Side-chain substitutions in a nanobody designed against a Bacillaceae PRD domain-containing protein

The target was a PRD domain-containing protein from Bacillaceae, and the sequence used may represent a single domain of it. The site was a largely helical surface that mixed nonpolar side chains with charged and amide groups. No experiments contributed to this work: all structures and binding effects were computational predictions.

Target sequence: MKYENLLNQYKSLWQNRQLITDENTPEQVLKMTIQRELLDENAHPRVRKSLYEKFYQAIKRINESTLVAEDKEELISIHIFLMEQLRK

Starting nanobody (VHH) sequence: QVQLVESGGGLVQPGGSLRLSCAASGSSVSDLDTGWYRQAPGEQRESVASMYYHGRTYYADSVKGRFTISRDNAKNTVALQMNSLKPEDTAVYYCHAFAVINRVGSLYWGQGTQVTVSS

This is the structural model for those sequences.
């Protein structure tokens, strides 16, 4: 329920993004989709933006959105988690 | 790679308490988003409580004020303290963790532990 709502809010901001469908749970779909976006995996490897640029763009988009504050906070927390794991 | 083992389930009377524990191996719990899902017979699995890597928590509305998630980094465990239990809390409880290993994010599950709240 929580992740189903967050996934819907994410999709409202990242329209037309292909969702990762390897797992059935909304949590897995949301987190893996965000990971793919942060790694810029939809772009050709030679022109991919850096993890840090993608993170900045994502946080800015969420912060500037019309989502309620609780949803912004949750999505930002997930991005920070994934950023910490991916920059290692 | 990440392994999760639950313990602490059982039978308890309404109003009672149980403490579930989840021992993790293969990664530090401080590097994981962890939590508890539950599944009652004939129902879909639902998120009950989460512990994010920086210590922020989430609780489903149905358990707020009654359940407390915590983690012990030294023991590498995540726990769920369940107070004021109701028959509606009867389910198999699953520890879960989301980990990113070699840039591959995955959700890992424990085997589940049965919690039964009955007179």
């Amino acid at each position: 329920m929580k992740y189903e709502n967050l996934l819907n809010q994410y999709k409202s901001l990242w329209q037309n993004r292909q969702l990762i469908t390897d797992e059935n749970t909304p949590e897995q779909v949301l987190k893996m989709t965000i990971q793919r976006e942060l790694l810029d995996e939809n772009a050709h490897p030679r022109v991919r933006k850096s993890l840090y640029e993608k993170f900045y763009q994502a946080i800015k988009r969420i912060n500037e959105s019309t989502l309620v504050a609780e949803d912004k906070e949750e999505l930002i927390s997930i991005h920070i988690f994934l950023m910490e794991q991916l920059r290692k | 790679q990440v392994q999760l083992v639950e313990s602490g389930g059982g039978l308890v009377q309404p109003g009672g308490s149980l403490r579930l524990s989840c021992a993790a191996s293969g990664s530090s719990v401080s590097d994981l988003d962890t939590g508890w899902y539950r599944q009652a017979p004939g129902e879909q699995r639902e998120s009950v409580a989460s512990m994010y890597y920086h210590g922020r928590t989430y609780y489903a509305d149905s358990v707020k004020g009654r359940f407390t998630i915590s983690r012990d980094n030294a023991k590498n465990t995540v726990a769920l303290q369940m107070n004021s239990l109701k028959p509606e809390d009867t389910a198999v409880y699953y520890c879960h963790a989301f980990a990113v290993i070699n840039r591959v994010g995955s959700l890992y599950w424990g085997q589940g532990t049965q919690v039964t709240v009955s007179s």

Residues were numbered sequentially along each chain, without an antibody numbering scheme. In the starting model, binder Phe98 in CDR3 lay against target Lys31, Met32 and Phe81, while binder Asp31, Asp33 and Arg56 formed salt bridges with target Lys88, Lys31 and Glu74, respectively. Each variant was built from, and compared with, the best design so far, termed the template. All substitutions were in the binder.

G105Y, in CDR3, was predicted to reduce affinity relative to the starting template. The backbone of Gly105 had hydrogen-bonded to target Gln35, whereas the variant could not be placed reliably on the target. A backbone lying this close to a helix may have left no room for an aromatic ring.

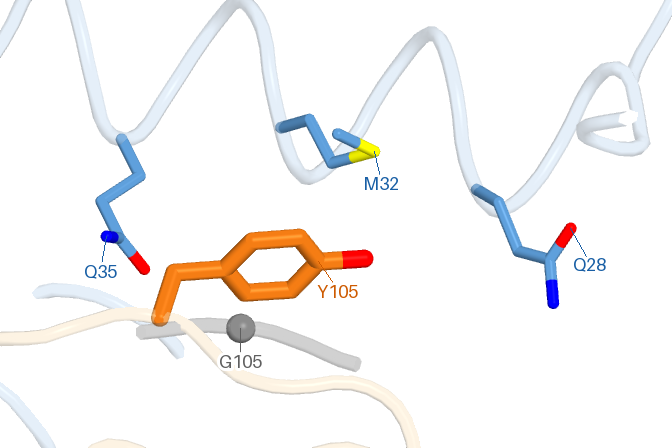
G105Y beside target Gln28, Met32 and Gln35, with the old side chain in gray, the new one in orange and target residues in blue. These views use one predicted model apiece and draw its polar contacts as dashes; the discussion ignores those that don't recur across predictions.

Under D33Y, in CDR1, predicted binding was essentially unaffected. Asp33 had paired with target Lys31 and contacted Phe81. The tyrosine gave up the salt bridge but hydrogen-bonded to target Tyr3 and rested against Lys31, Ile78 and Phe81, which plausibly offset the loss. The template was unchanged.

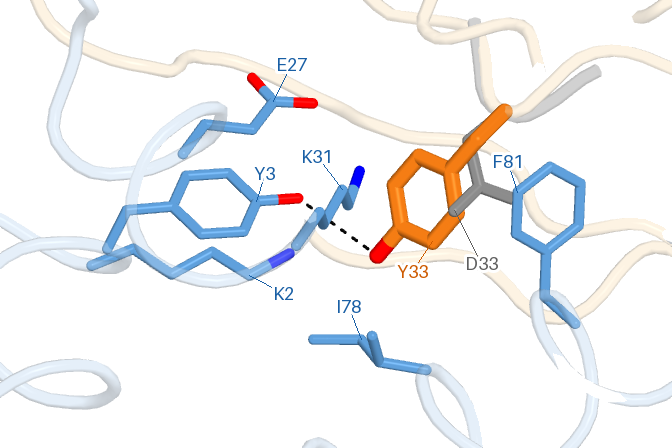
D33Y with target Tyr3, Lys31, Ile78 and Phe81.

Together, L32I in CDR1 and Y53Q and Y58K in CDR2 made the nanobody a poorer predicted binder. In the template, Leu32 grazed target Phe81, Tyr53 lay against Phe81 and Glu84, and Tyr58 lay against Lys2. The variant had no dependable pose. Losing aromatic surface or placing a positive charge near target Lys2 could each have contributed.

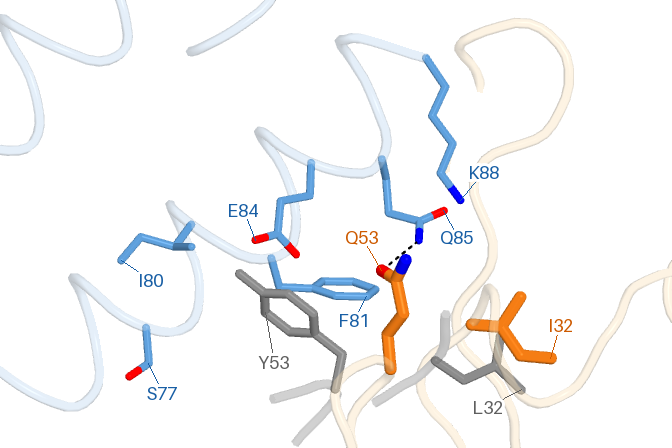
Y53Q and L32I with target Phe81, Glu84 and Gln85.

With V100T and L107P installed in CDR3, the nanobody was expected to be an equivalent binder. Val100 had contacted target Gln85. Threonine kept that contact, reached Leu86 and hydrogen-bonded to Gln35 and, through the backbone, to Gln85. Proline retained the contact of Leu107 with target Gln28 but not with Glu27, and binder His96 gained a hydrogen bond to Gln28. Gains and losses apparently balanced, and neither substitution was kept.

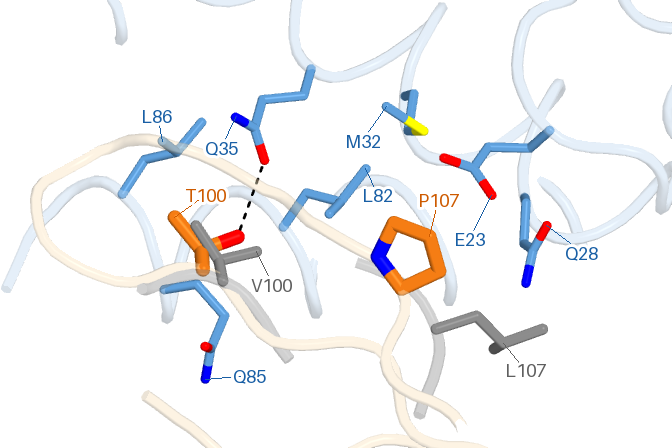
V100T and L107P with target Gln28, Gln35, Gln85 and Leu86.

G105F destabilized the modelled complex. In place of the glycine's backbone hydrogen bond to target Gln35, no well-defined binding arrangement emerged. Because phenylalanine behaved like tyrosine, the likely obstacle was the bulk of the ring rather than its hydroxyl.

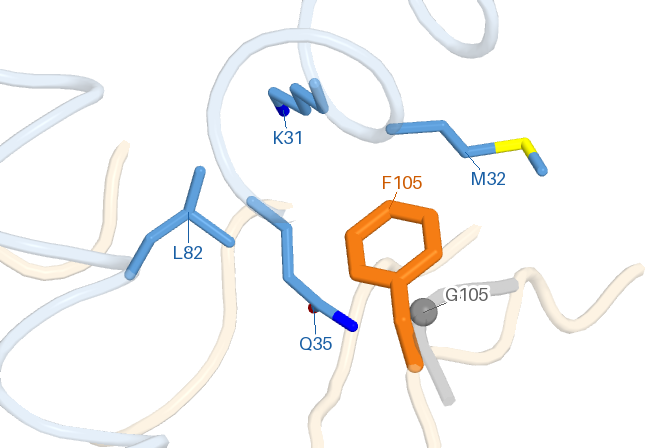
G105F with target Lys31, Met32, Gln35 and Leu82.

D33F combined with Y53L was predicted to lower affinity. The pair removed the carboxylate that bound target Lys31 and the ring that lay against Phe81 and Glu84, and the resulting pose was uncertain. The earlier tolerance of Tyr33 cast suspicion on Y53L, although phenylalanine could not have reproduced that tyrosine's side-chain hydrogen bonding either.

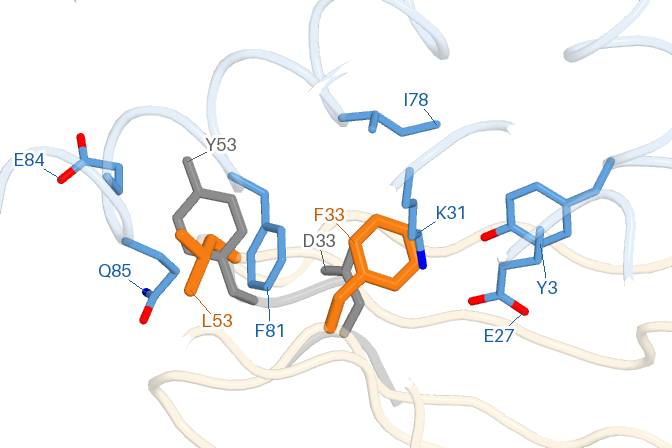
D33F and Y53L with target Tyr3, Lys31, Phe81 and Glu84.

Under D33E and Y52E, the latter in CDR2, predicted binding was better. Glu33 preserved the aspartate's salt bridge with target Lys31 and its contact with Phe81. Tyr52 had hydrogen-bonded to target Lys2, whereas Glu52 formed a salt bridge with it and hydrogen-bonded to Ser77. Binder Arg56 also packed against target Glu74. Matching each lysine with a carboxylate offered a reasonable explanation, though the individual contributions were not separated. This variant became the template.

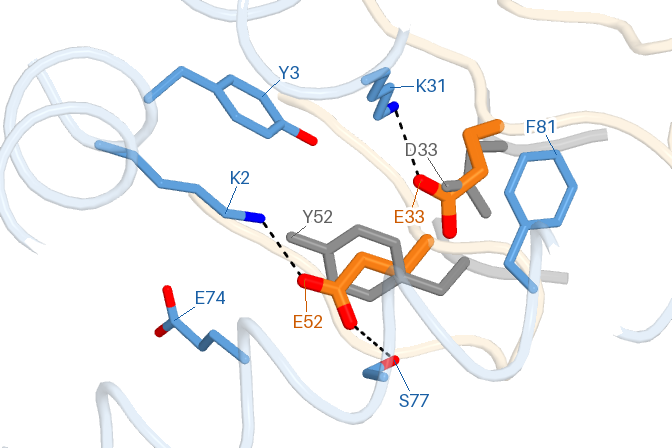
Y52E and D33E with target Lys2, Lys31, Ser77 and Phe81.

Relative to that template, V29I in CDR1 with V100F and V104R in CDR3 made the nanobody a far better predicted binder. Position 29 made no consistent target contact before or after. Where Val100 had reached only target Gln85, Phe100 lay against Phe81, Leu82, Gln85 and Leu86, a largely nonpolar patch suited to a broad ring. Val104 had only brushed target Gln35, but Arg104 lay along it and formed a salt bridge with Glu41.

Elsewhere, binder Leu32 settled against target Phe81, and Arg103 hydrogen-bonded to the backbone of target Lys88. Binder Asp31 exchanged its Lys88 salt bridge for a backbone hydrogen bond to Gln85, and Tyr53 left target Glu84. The gain could not be assigned to one substitution from this variant alone, and all three were carried forward.

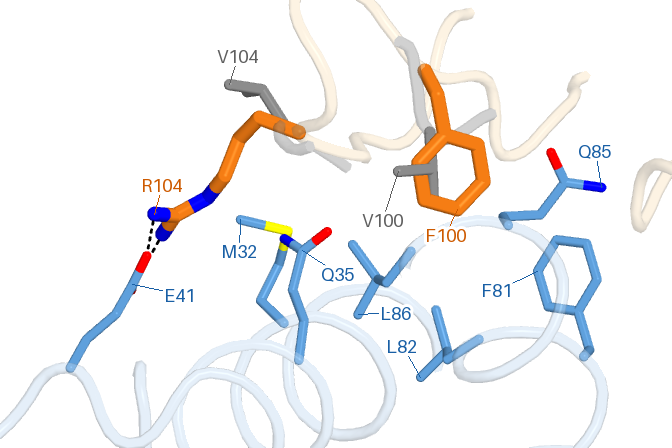
V100F and V104R with target Gln35, Glu41, Phe81, Leu82, Gln85 and Leu86.

With Y53F, Y58F and F100P installed, the nanobody was expected to be a greatly inferior binder. The two tyrosines had contacted target Phe81 and Lys2, respectively, and the variant yielded no trustworthy pose. Their replacements removed only hydroxyls, so the more probable cause was proline, which took the ring away from the target's Phe81 patch and constrained the CDR3 backbone.

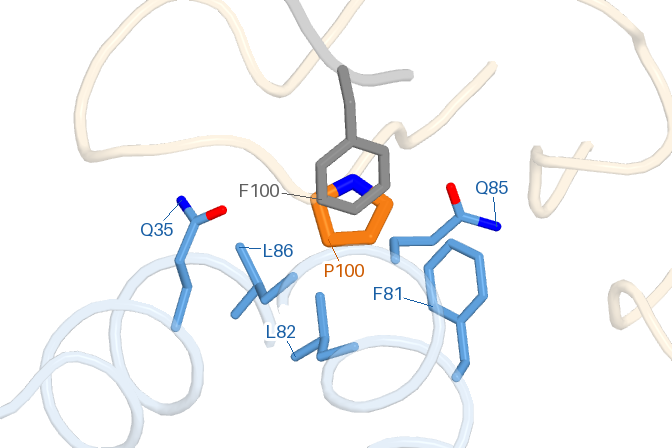
F100P with target Phe81, Leu82, Gln85 and Leu86, the variant being superimposed on the template's pose.

G105S, S106D and L107A, adjacent in CDR3, strongly destabilized the predicted complex. In the template, Gly105 bonded to target Gln35, Ser106 lightly touched Gln28 and Met32, and Leu107 rested on Gln28. The variant's position on the target was unresolved. Crowding at 105, a charge near target Met32 and reduced packing at 107 were all possible causes.

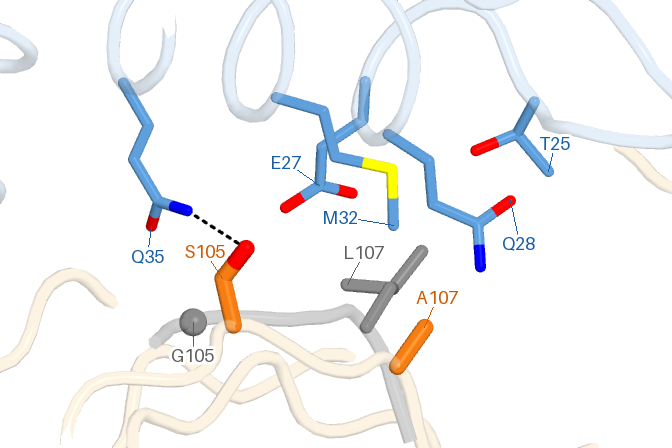
L107A and G105S with target Gln28, Met32 and Gln35.

Y53V and H54Y in CDR2, together with G105S, were predicted to reduce affinity sharply. Tyr53 had contacted target Phe81, while His54 and Gly105 had hydrogen-bonded to Ser77 and Gln35, respectively. No reliable complex was obtained, and with two loops altered at once, the cause could not be localized.

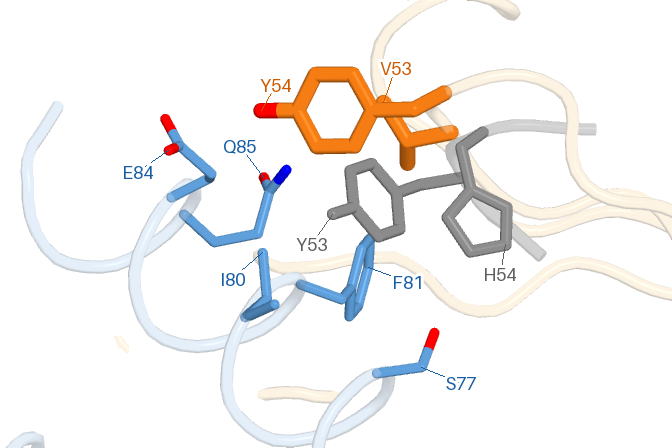
Y53V and H54Y with target Ser77, Ile80 and Phe81.

Under R56L, in CDR2, predicted binding was about the same. In this template, Arg56 formed a salt bridge with target Glu73. Leucine made no persistent contact, while binder Tyr53 gained contacts with target Ile80 and Glu84. The salt bridge may have been worth little, as exposed ion pairs often are, or the new packing may have compensated. Arg56 was retained.

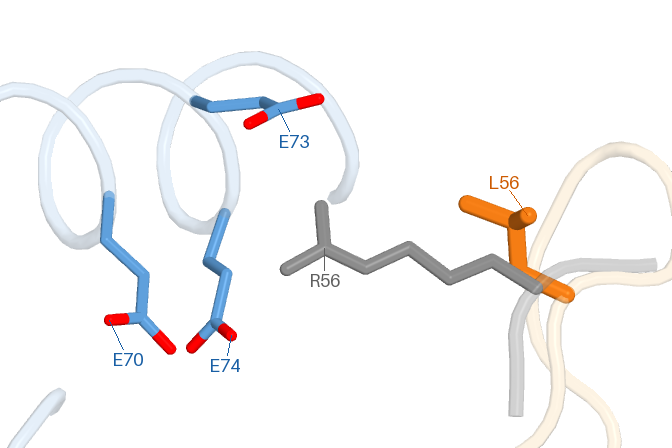
R56L with target Glu70, Glu73 and Glu74.

F100L with S106G made the nanobody a much poorer predicted binder. Leu100 kept the phenylalanine's contacts with target Leu82, Gln85 and Leu86 and added Gln35, but missed Phe81. Gly106 still grazed target Gln28 but no longer Met32. Binder Leu32 lost target Phe81, Phe98 lost Met32, and Asp31 returned from Gln85 to Lys88. New contacts from binder Tyr53 to target Glu84 and from His96 to Glu27 did not appear to make up for the looser nonpolar packing.

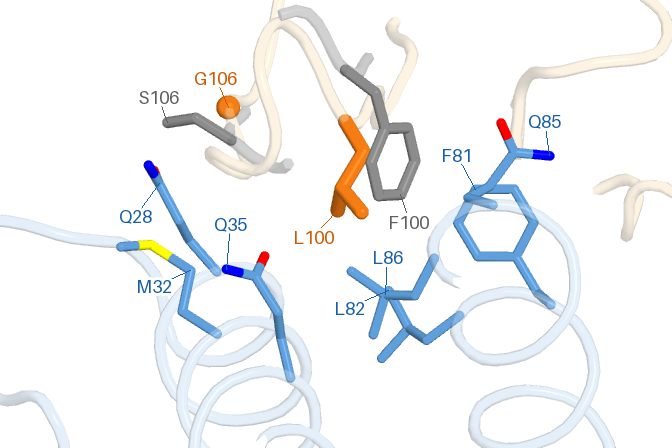
F100L and S106G with target Gln28, Met32, Phe81, Leu82 and Leu86.

With F100T and G105S installed, a markedly inferior binder was predicted. Thr100 contacted only target Gln85, with a backbone hydrogen bond, leaving Phe81, Leu82 and Leu86 without the ring. Ser105 still hydrogen-bonded to target Gln35, so serine could be accommodated in this setting. Binder Leu32 lost target Phe81, and Arg103 lost its bond to the Lys88 backbone. These changes pointed toward position 100, without excluding a cost from the serine.

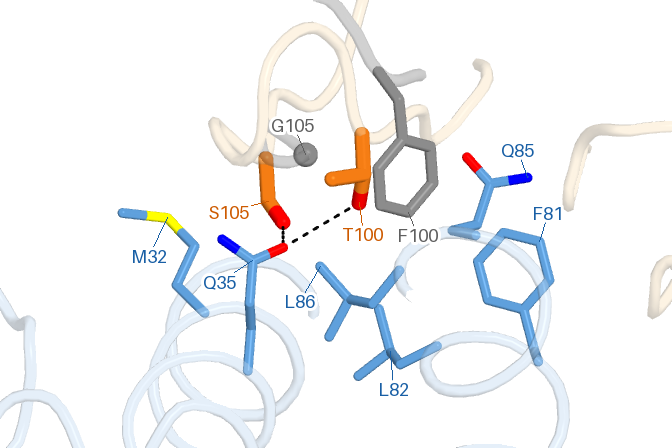
F100T and G105S with target Gln35, Phe81, Leu82, Gln85 and Leu86.

L107M stabilized the modelled complex. In this template Leu107 contacted only target Gln28, whereas methionine lay against both Glu27 and Gln28, and binder framework residue Trp109 also came to rest on Gln28. The longer, unbranched side chain presumably fitted better along the aliphatic portions of these polar residues. This variant became the template.

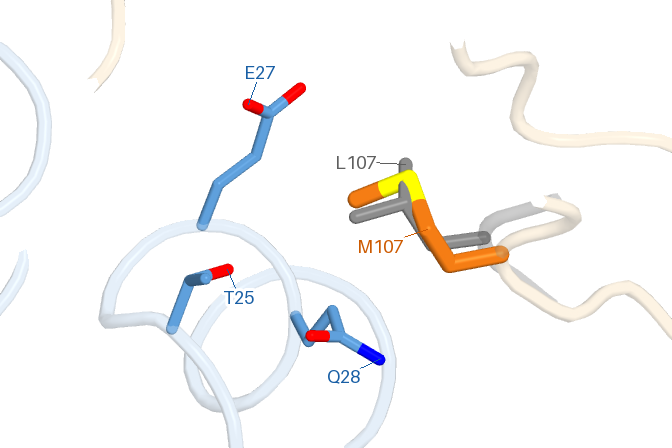
L107M with target Thr25, Glu27 and Gln28.

The reversion F100V was predicted to reduce affinity greatly. Valine kept only target Gln85 from the patch that phenylalanine had covered. Binder Leu32 lost its packing on target Phe81, Glu33 its packing on Lys31, and Asp31 its bond to Gln85. Hydrogen bonds gained from binder Glu52 to target Ser77 and from Arg103 to the Leu86 backbone did not compensate. This single substitution isolated the importance of Phe100 and suggested that the ring also helped seat CDR1.

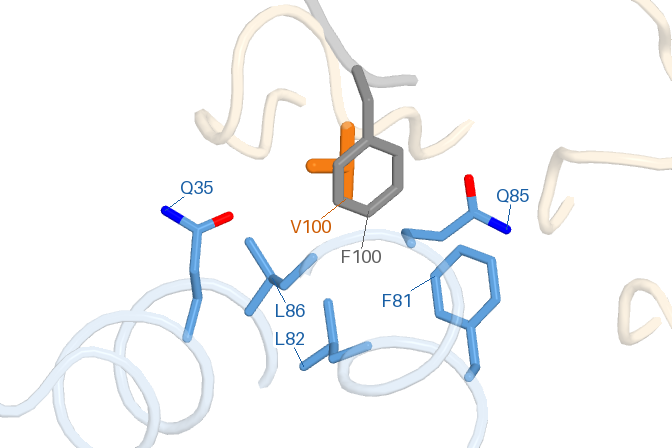
F100V with target Phe81, Leu82, Gln85 and Leu86.

Under D31Y, F98R and R104K, predicted binding was far worse, and the nanobody adopted a different pose. Phe98 had lain against target Lys31, Met32, Phe81 and Leu82. Arg98 instead paired with target Glu27 and sat near the like charge of Lys31. Tyr31 rested on target Gln85 in place of the earlier backbone hydrogen bond, and Lys104 lacked both the arginine's bridge to Glu41 and any other stable contact. Introducing charge into the nonpolar center was a plausible main cause, but was not tested alone.

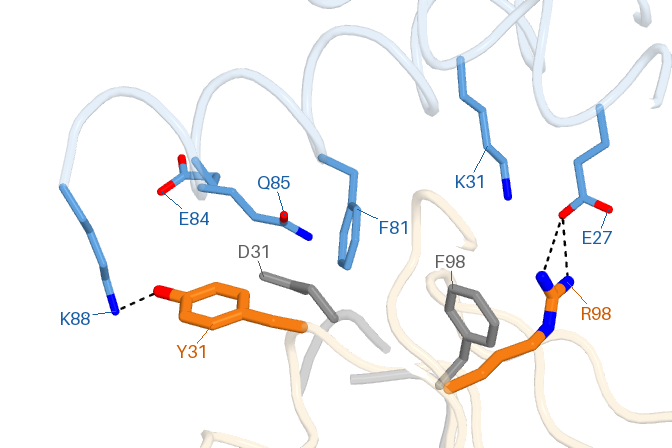
F98R and D31Y with target Glu27, Lys31, Phe81 and Gln85, the template being superimposed on the new pose.

Y58D with F100Y made the nanobody a far poorer predicted binder. Asp58 contacted target Lys2, as the tyrosine had, without forming a salt bridge. Tyr100 covered the same patch as phenylalanine and added a hydrogen bond to target Gln35, while binder Tyr53 gained one to Glu84. However, binder Asp31, Leu32 and Glu33 lost the same contacts as under F100V. The hydroxyl may have shifted the fit, but the contacts did not fully explain so large a decline or separate the two substitutions.

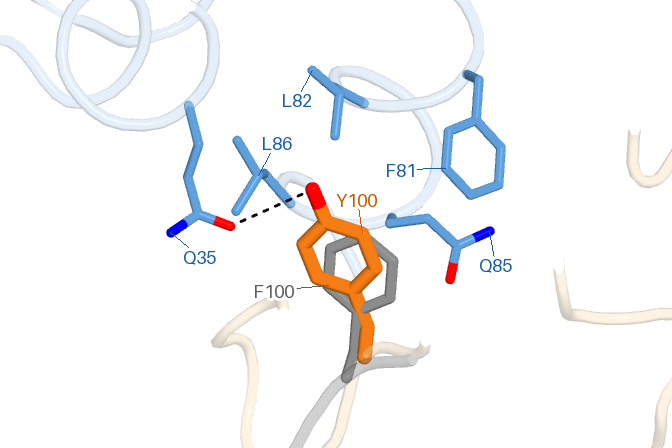
F100Y with target Gln35, Phe81, Leu82, Gln85 and Leu86.

The best design overall carried V29I, D33E, Y52E, V100F, V104R and L107M. It was predicted to bind far better than the starting nanobody, and its interface was modelled with confidence.

Final sequence: QVQLVESGGGLVQPGGSLRLSCAASGSSISDLETGWYRQAPGEQRESVASMEYHGRTYYADSVKGRFTISRDNAKNTVALQMNSLKPEDTAVYYCHAFAFINRRGSMYWGQGTQVTVSS

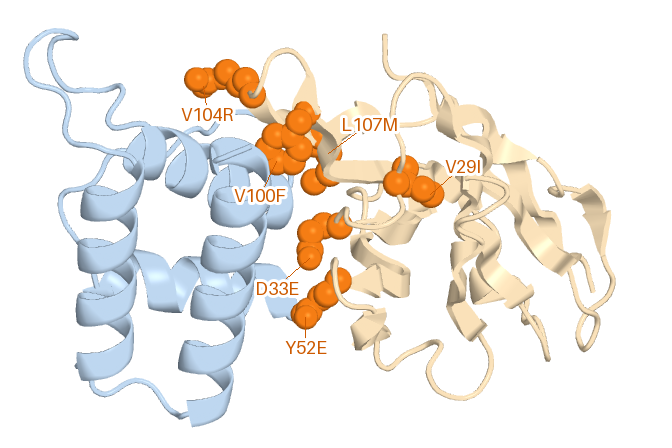
The whole final complex, with the target in pale blue, the binder in pale orange and side chains differing from the start as orange spheres.

Taken together, the predictions favored a binder that covered the target's nonpolar center at Met32, Phe81, Leu82 and Leu86 with phenylalanines at positions 98 and 100, supported by Leu32 and Tyr53. The evidence was most direct for Phe100. Around this center they favored complementary charges, with binder Glu33 at target Lys31, Glu52 at Lys2 and Arg104 at Glu41, although these were introduced only in combinations. Methionine at 107 was preferred to leucine against target Glu27 and Gln28, and glycine at 105 was the safest choice beside Gln35. Tyrosine at 33 and leucine at 56 were tolerated. The predictions argued against aromatic rings at 105 and valine at 100 and, less directly, against other replacements of Phe100, a positive charge at 98 or the loss of Tyr53. Added hydrogen bonds did not rescue variants that had lost packing around target Phe81.